# Fitting an antibody to a Spirochaetales cupin

The target was a cupin domain-containing protein from Spirochaetales, possibly a single domain of it.

Target sequence: MSMNYFFDKDIEAFDLSDKSKRKTIAHGKNLTTCHLYFEAGGIGEPHKHPQTQVTIVLSGRFEFTLNGDTVLLSSGDSVYIPGNAEHSLVCLEKGELIDVFTPEREDLI

Starting antibody Fv: VH: EVKLVESGGGLVQPGGSLRLSCATSGFYIPAFLMAWVRQPPGKALEWLAFIKDKLKGDTTDYSASVKGRFTISRDNSQSILYLQMNTLRAEDSATYYCARMLTPDSNSSYWGQGTLVTVSA VL: QVLMTQTPLSLPVSLGDQASISCRSSQSLLDSYGESDLEWYLQKPGQSPKLLIYKGSWRASGVPDRFSGSGSGTDFTLKISRVEAEDLGVYYCFQTYKSPYTFGGGTKLEIK

This is the structural model for those sequences.
């Protein structure tokens, strides 16, 4: 019924580690959005996928690596990650990210 | 550093039981698809079982050769994956590997060094 | 059950040669997104398997770009552009499309 509205209180977080968790939030056929929560020292392991990704830093500080190039990101910063580009991160200060993927990431739903 | 170490292999008689353990470190085991795979001496790899990540409900799946006899499980508090093997047969003799399979959050797999099981009268 | 057939069973090469290994499935491994649920592994002598390729053509982390996978649906090829001594061992394809999941019989890459 409310297929276009995704209420945070109804979404259970999936623990990725003792220092990170993910909620798959608003999503549809052409787009998946995830809310990521990291404690300091949390790691996003190196990986890649065919979907194009944008990552937006909501809070905290992150060391983000894209195709071997590492930069420091903080609140308001964002990254455009082309399809098939290897990326990873280390959380330096407790924070949160939004990841947006197109087309959908069925493996995260 | 991701690490997997199998233990519990050995010599067992036909009809016997054995429980293999896979001690894991460096990752959060409920977040991953985990597997047991075996390899008889000089032969090909054979998939035995999966236990899916917690998002997929920890559901399990088995090869026909072991379904009903073997059980995959994990202890998330101790970070250990298990394979309970009952009603063992000579054809179950092999090196048994545990593995962390590909996930949405990683494009690598990690395997233990294997533990040898020999089923012999 | 999905049957995975690898050819050749043994592939003797000289260092520096290109090598090509075939895997054929008895049914399509193609998912609804047009990707094939097919992985390639290398097992070096005395070692456990290591993932090389997933989804038919995607290199796993840390795998040199001399390894490439191609094919779709039922016919898959692993190529090594310039064989090095560390590439020797047995190569397995593995389908994750349909339970029970199955490995191919293996292809041994060895020096002439």
């Amino acid at each position: 019924m409310s297929m276009n509205y995704f209420f945070d209180k109804d979404i259970e977080a999936f623990d990725l580690s003792d220092k990170s968790k993910r909620k798959t939030i608003a999503h549809g056929k052409n787009l998946t959005t995830c809310h990521l929560y990291f404690e300091a020292g949390g790691i996003g392991e190196p990986h890649k996928h065919p979907q194009t990704q944008v990552t937006i830093v909501l809070s905290g500080r992150f060391e983000f690596t894209l195709n071997g190039d590492t930069v420091l990101l903080s609140s308001g910063d964002s990254v455009y990650i082309p399809g098939n580009a290897e990326h990873s991160l280390v959380c330096l200060e407790k924070g949160e990210l939004i990841d947006v993927f197109t087309p959908e990431r069925e493996d995260l739903i | 550093e991701v690490k997997l170490v199998e233990s519990g292999g050995g010599l067992v008689q036909p009809g016997g039981s054995l429980r293999l353990s896979c001690a894991t470190s460096g990752f959060y085991i409920p977040a991953f698809l985990m597997a047991w795979v075996r390899q008889p001496p000089g032969k090909a790899l054979e998939w035995l079982a999966f236990i899916k990540d917690k998002l997929k409900g920890d559901t399990t799946d088995y090869s026909a050769s072991v379904k009903g006899r073997f059980t995959i499980s994990r202890d998330n508090s101790q970070s250990i994956l298990y394979l309970q093997m009952n009603t063992l047969r000579a054809e179950d003799s092999a090196t048994y590997y545990c593995a962390r399979m590909l996930t949405p959050d990683s494009n690598s797999s990690y395997w233990g060094q294997g533990t040898l099981v020999t089923v012999s009268a | 059950q999905v049957l995975m057939t690898q050819t050749p069973l043994s592939l003797p090469v000289s260092l520096g040669d290109q090598a090509s290994i075939s895997c054929r499935s008895s049914q399509s491994l193609l998912d609804s997104y047009g990707e094939s649920d097919l992985e390639w592994y290398l097992q070096k002598p005395g070692q456990s398997p290591k993932l090389l390729i997933y989804k038919g053509s995607w290199r796993a982390s840390g795998v040199p770009d001399r390894f490439s996978g191609s094919g779709s649906g039922t016919d898959f090829t692993l190529k090594i552009s310039r064989v090095e001594a560390e590439d020797l061992g047995v190569y397995y394809c593995f389908q994750t499309y349909k339970s029970p999941y199955t490995f191919g019989g293996g292809t041994k890459l060895e020096i002439k």

The site comprised strand residues Phe14 to Ser17 and Arg22, loops around Glu45 to Gln51 and Asn84, and a partly helical C-terminal stretch.

Antibody residues carry H: (heavy) or L: (light) and are numbered sequentially along each chain; unprefixed residues belong to the target. Every structure and effect came from computational prediction, not measurement. Each mutant was built on, and compared with, the best design so far, called the baseline.

## The heavy-chain loops at Phe14 and His47

The first mutant, H:p.Asp53Val with H:p.Asn107Leu, scored far below the starting design. The original residues had rested against Phe14 and His47, respectively. Both polar side chains became hydrophobic, but no reliable complex emerged to show which change mattered.

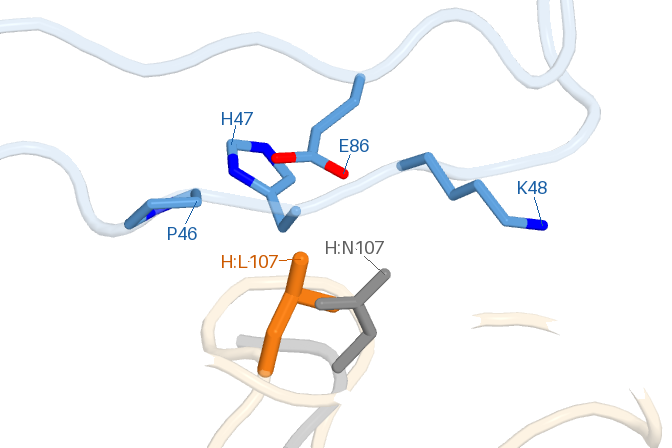
H:p.Asn107Leu near Pro46, His47 and Lys48, with the old side chain gray, the new one orange and target residues blue. Each close-up shows one of several predicted models, with close polar atoms joined by dashes; only those that persist from model to model count as bonds in the text.

Pairing H:p.Pro30Ser with H:p.Leu55Gln was predicted to be neutral and was not kept. H:Ser30, like the proline, only grazed Phe14. H:Gln55 preserved leucine's packing against Phe14 and added a hydrogen bond to Arg22, suggesting that a neutral polar side chain could serve here.

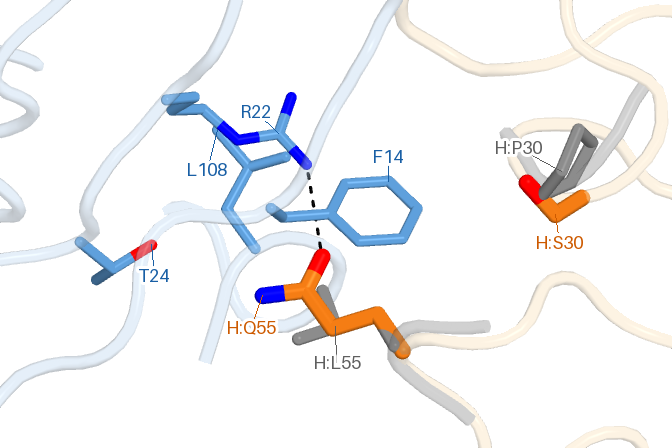
H:p.Leu55Gln and H:p.Pro30Ser with Phe14, Arg22 and Leu108.

H:p.Leu102Pro with H:p.Asn107Ser outperformed the baseline in silico and replaced it. Whereas H:Asn107 had leaned on His47, serine formed a backbone-to-backbone hydrogen bond with Pro46 and also bonded to the Lys48 backbone. Nearby, H:Asp105 gained a salt bridge to Arg105. The smaller serine may have let the backbones approach, while H:Pro102, without steady target contact, may have stiffened CDR-H3.

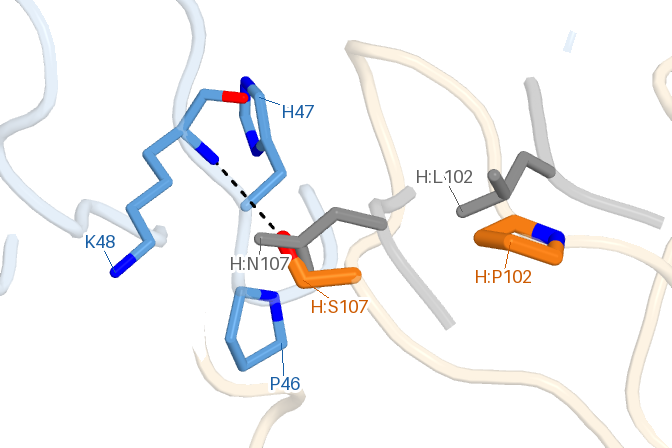
H:p.Asn107Ser and H:p.Leu102Pro with Pro46, His47 and Lys48.

## CDR-H2 and the light-chain flank

H:p.Leu55Pro plus L:p.Ser61Ala was predicted to be strongly deleterious. H:Leu55 had spanned Phe14 and Leu108, but proline reached only Phe14, and its neighbours H:Lys54 and H:Lys56 lost contacts, perhaps through loop distortion. Alanine also removed the hydrogen bond from L:Ser61 to Glu86.

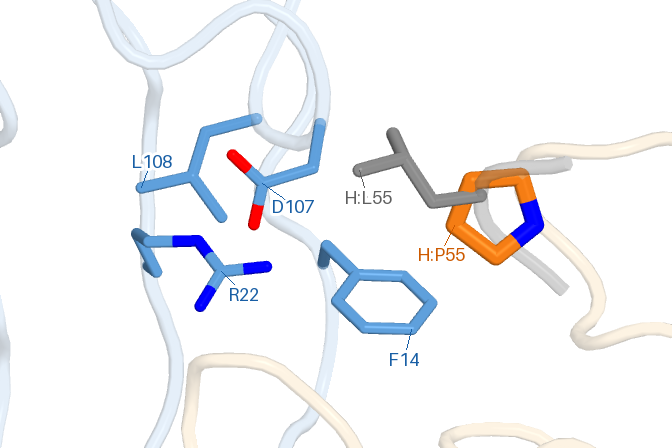
H:p.Leu55Pro with Phe14, Asp107 and Leu108.

Combining L:p.Tyr33Asn with L:p.Ser61Ala gave a mutant that scored far below the baseline and could not be placed confidently. L:Tyr33 had covered Pro50 and hydrogen-bonded to the Glu104 and Glu106 backbones. Asparagine was probably too short to substitute, although losing the L:Ser61 hydroxyl may again have contributed.

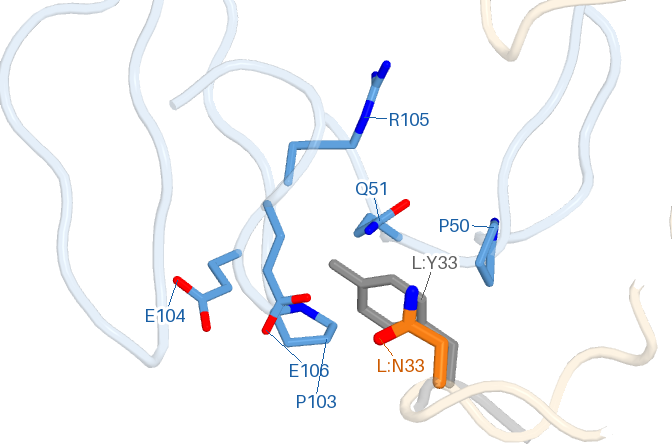
L:p.Tyr33Asn laid onto the earlier design's pose, with Pro50, Glu104 and Glu106.

The mutant carrying L:p.Ser32Ile and L:p.Arg59Ser underperformed in silico. These positions only brushed Glu106 and Lys48, respectively, before and after, so the contacts did not explain the decline.

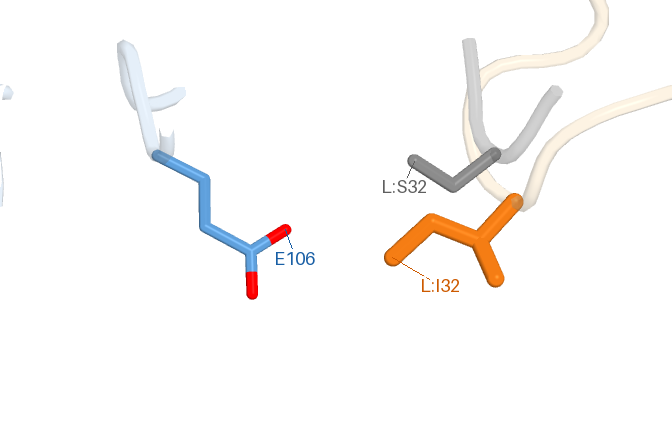
L:p.Ser32Ile beside Glu106.

## The rim and the Pro46 backbone

H:p.Pro30Asp with L:p.Tyr54Asp scored level with the baseline, which was retained. H:Asp30 stayed at the fringe of Phe14, and the light-chain framework position lost a marginal contact with Lys48. Such peripheral sites could plausibly leave the new charges in water.

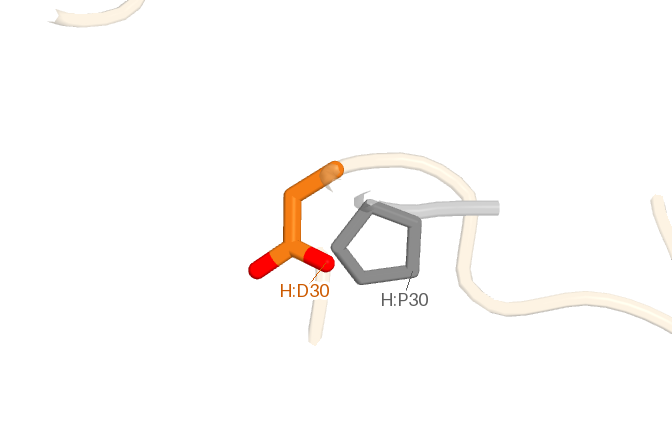
H:p.Pro30Asp, with no target residue near enough to draw.

Together, H:p.Ser107Asp and L:p.Gly56Ala were predicted to be deleterious. Aspartate kept the Pro46 backbone bond but lost the one to Lys48 and brought a negative charge near Glu86. Repulsion was a plausible cause, since neither L:Gly56 nor its replacement steadily touched the target.

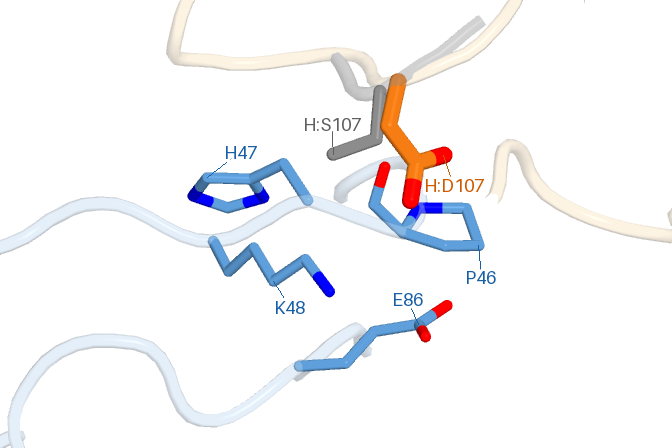
H:p.Ser107Asp with Pro46, His47, Lys48 and Glu86.

## The C-terminal stretch and the Pro50 patch

H:p.Asp53Thr with H:p.Lys54Gly was predicted to be beneficial, and both were carried forward. Both positions lost contact with Phe14 to some degree, while H:Lys56 exchanged its hydrogen bond to the Asp107 backbone for bonds to the Glu106 and Ile109 backbones. Glycine's flexibility may have helped CDR-H2 settle against the target's C-terminus, though its effect was not isolated.

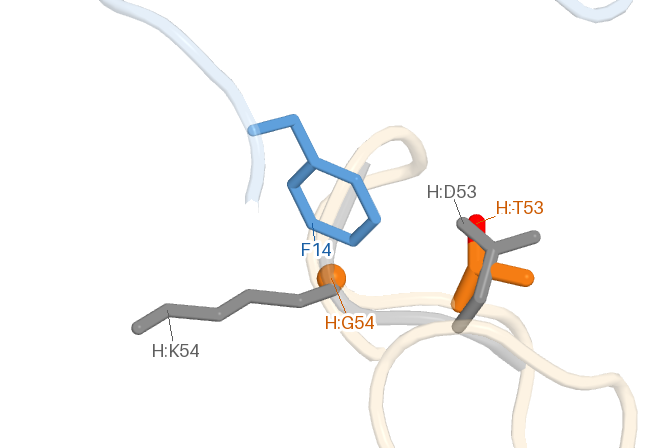
H:p.Lys54Gly and H:p.Asp53Thr near Phe14.

L:p.Tyr33Phe with L:p.Glu35Leu scored above that design and became the baseline. Phenylalanine still lay against Pro50, Gln51 and Pro103, without tyrosine's hydrogen bonds. L:Glu35 had scarcely reached Asn84, whereas leucine joined the packing on Pro50. Proline rings offer nonpolar surface, and covering it may have outweighed the lost bonds, including that from H:Ser107 to Lys48.

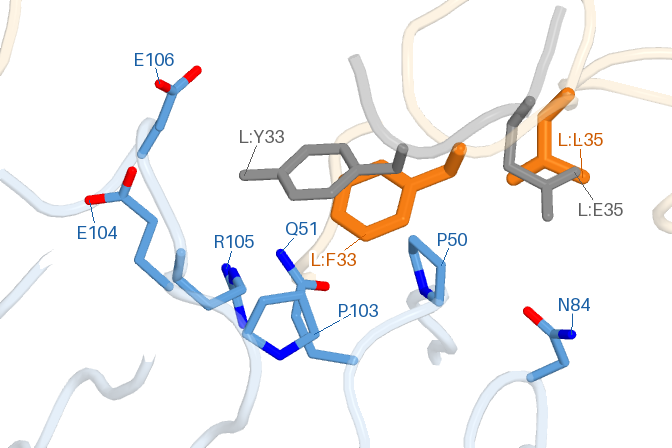
L:p.Tyr33Phe and L:p.Glu35Leu with Pro50, Gln51, Asn84 and Pro103.

## CDR-H1 and the His47 loop

A mutant with H:p.Pro30Phe and H:p.Ser107Thr was predicted to bind more weakly. Phenylalanine gained packing against Phe14 and Asp15, while threonine kept the Pro46 bond, added another and touched His47. The extra contacts did not explain the loss, though threonine's branch may have crowded the loop.

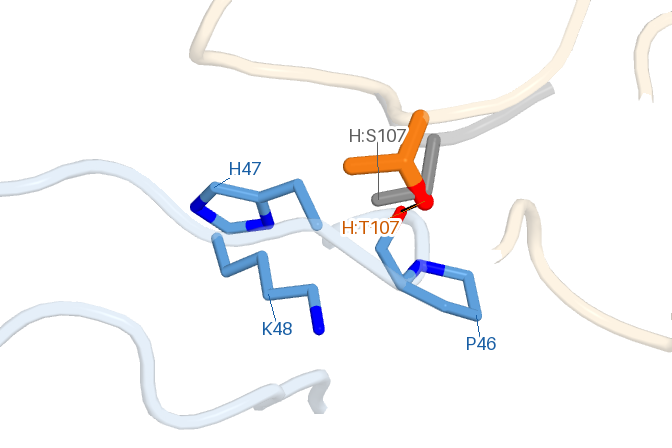
H:p.Ser107Thr with Pro46, His47 and Lys48.

H:p.Tyr28Trp with H:p.Ser107Phe scored below the baseline. Tryptophan retained tyrosine's contacts along Asp15 to Ser17 and added a hydrogen bond to the Asp15 backbone. H:Phe107 lay against His47 and Lys48 but lost the Pro46 bond, suggesting that its bulk held the backbones apart.

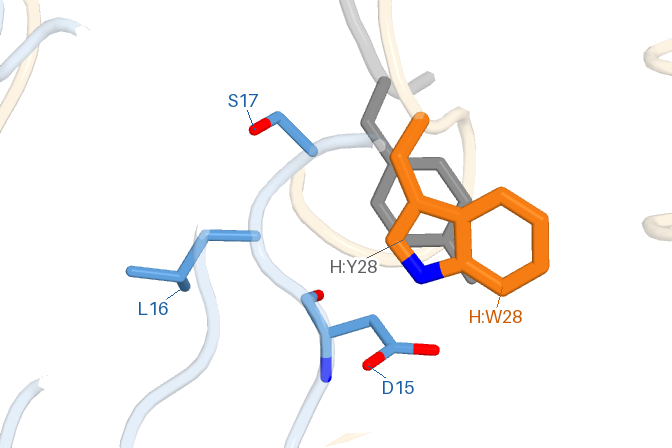
H:p.Tyr28Trp along Asp15, Leu16 and Ser17.

## Around Glu45 and Leu16

H:p.Gly54Phe plus H:p.Ser106Arg underperformed badly in silico, with no dependable binding geometry. H:Gly54 had only skimmed Phe14, and H:Ser106 had hydrogen-bonded to Glu45. Although arginine can pair with glutamate, either large replacement may have lacked room.

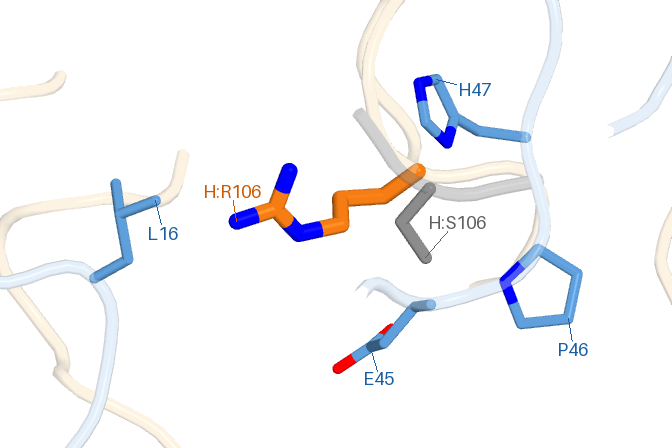
H:p.Ser106Arg with Leu16, Glu45 and His47.

For H:p.Leu55Arg with H:p.Arg100Tyr, the predicted effect was strongly deleterious, and the bound arrangement was uncertain. Tyrosine could not reproduce the salt bridge from H:Arg100 to Glu45, and H:Arg55 put a charge where leucine had met hydrophobic Phe14 and Leu108. Either could have been responsible.

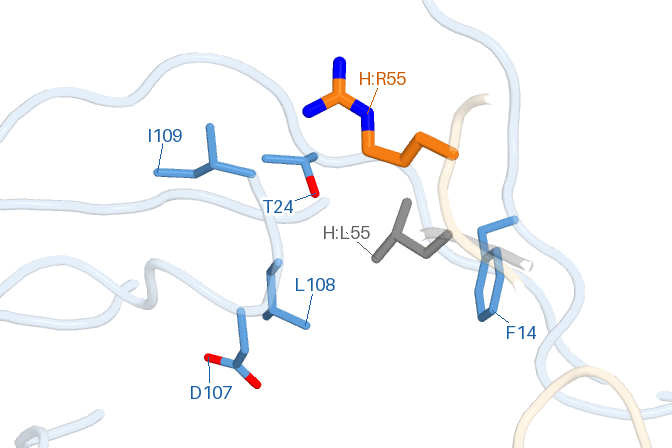
H:p.Leu55Arg with Phe14, Asp107 and Leu108.

H:p.Ser106Tyr and H:p.Ser107Val together scored far below the baseline. Hydrogen bonds to Glu45 and the Pro46 backbone gave way to simple packing against Glu45 and His47, apparently a poor exchange on this polar loop.

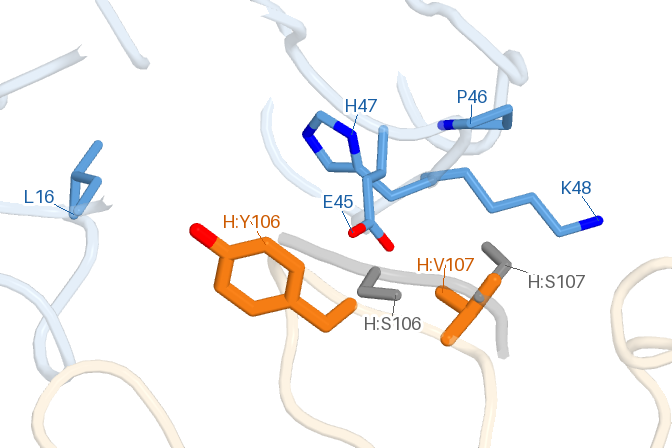
H:p.Ser106Tyr and H:p.Ser107Val with Glu45, Pro46 and His47.

H:p.Ser106Val with the reversion L:p.Phe33Tyr was predicted to weaken binding. Tyrosine regained hydrogen bonds to Gln51 and the Glu104 backbone, but valine, lacking a hydroxyl, could only rest against Glu45. That lost bond was a plausible cost, though the reversion may have shared the blame.

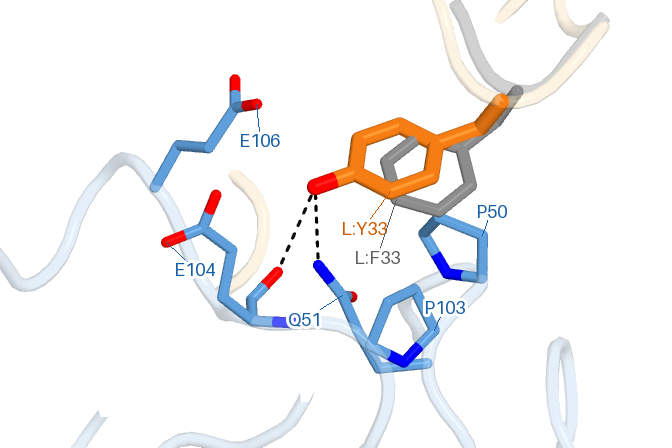
L:p.Phe33Tyr with Pro50, Gln51, Pro103 and Glu104.

The combination of H:p.Ala31Leu and L:p.Leu35Ile underperformed by a wide margin in silico. H:Leu31 added Phe14 to alanine's contact with Leu16, and L:Ile35 still met Pro50. These contacts left the drop unexplained; a poorer fit of shape was one possibility.

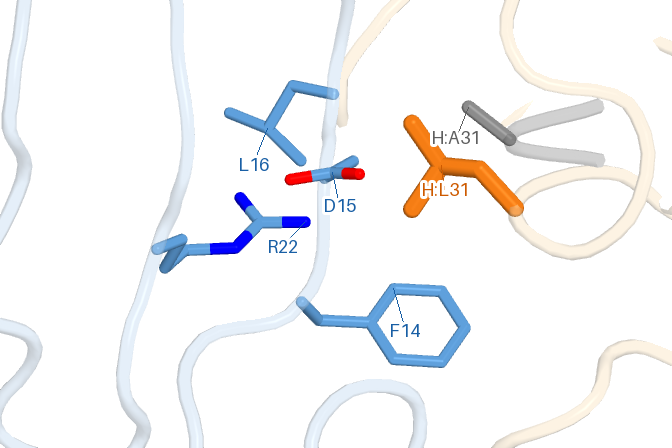
H:p.Ala31Leu with Phe14, Asp15, Leu16 and Arg22.

## The whole interface

The best design scored far above the start. It carried H:p.Asp53Thr, H:p.Lys54Gly, H:p.Leu102Pro, H:p.Asn107Ser, L:p.Tyr33Phe and L:p.Glu35Leu.

Final antibody Fv: VH: EVKLVESGGGLVQPGGSLRLSCATSGFYIPAFLMAWVRQPPGKALEWLAFIKTGLKGDTTDYSASVKGRFTISRDNSQSILYLQMNTLRAEDSATYYCARMPTPDSSSSYWGQGTLVTVSA VL: QVLMTQTPLSLPVSLGDQASISCRSSQSLLDSFGLSDLEWYLQKPGQSPKLLIYKGSWRASGVPDRFSGSGSGTDFTLKISRVEAEDLGVYYCFQTYKSPYTFGGGTKLEIK

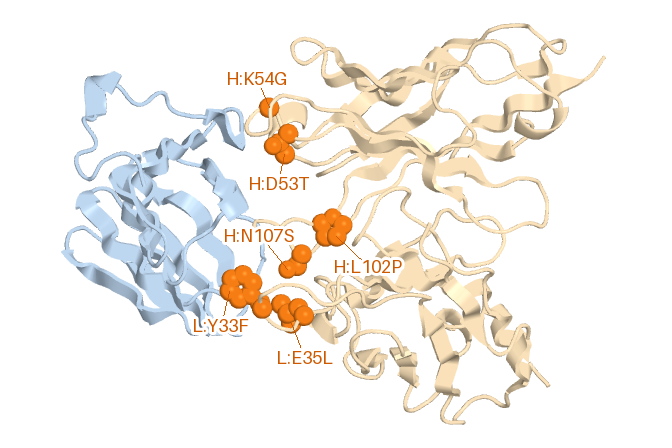
The final complex, with the target pale blue, the antibody pale orange and side chains differing from the start as orange spheres.

Because mutations came in pairs, single-position preferences remain inferences. The predictions favor a polar CDR-H3: positive H:Arg100 and the small hydroxyl-bearing H:Ser106 at Glu45, with compact H:Ser107 against the Pro46 backbone. On either side they favor uncharged packing, with aromatic L:Phe33 and aliphatic L:Leu35 over Pro50, H:Tyr28 and small H:Ala31 along the strand, and H:Leu55 at Phe14 and Leu108, where glutamine also seemed tolerable.

Other modelled contacts were never tested by mutation, including acidic H:Asp105 with Arg22 and Arg105, H:Lys56 on the C-terminal helix, and L:Trp58 against Lys48, His49 and Asn84.

The predictions argue against enlarging H:Ser106 or H:Ser107, placing negative charge near Glu86, putting proline or arginine in place of H:Leu55, and removing the aromatic ring over Pro50. They appear to favor small polar residues against the Glu45 loop and nonpolar cover on the neighbouring prolines over simply adding contacts.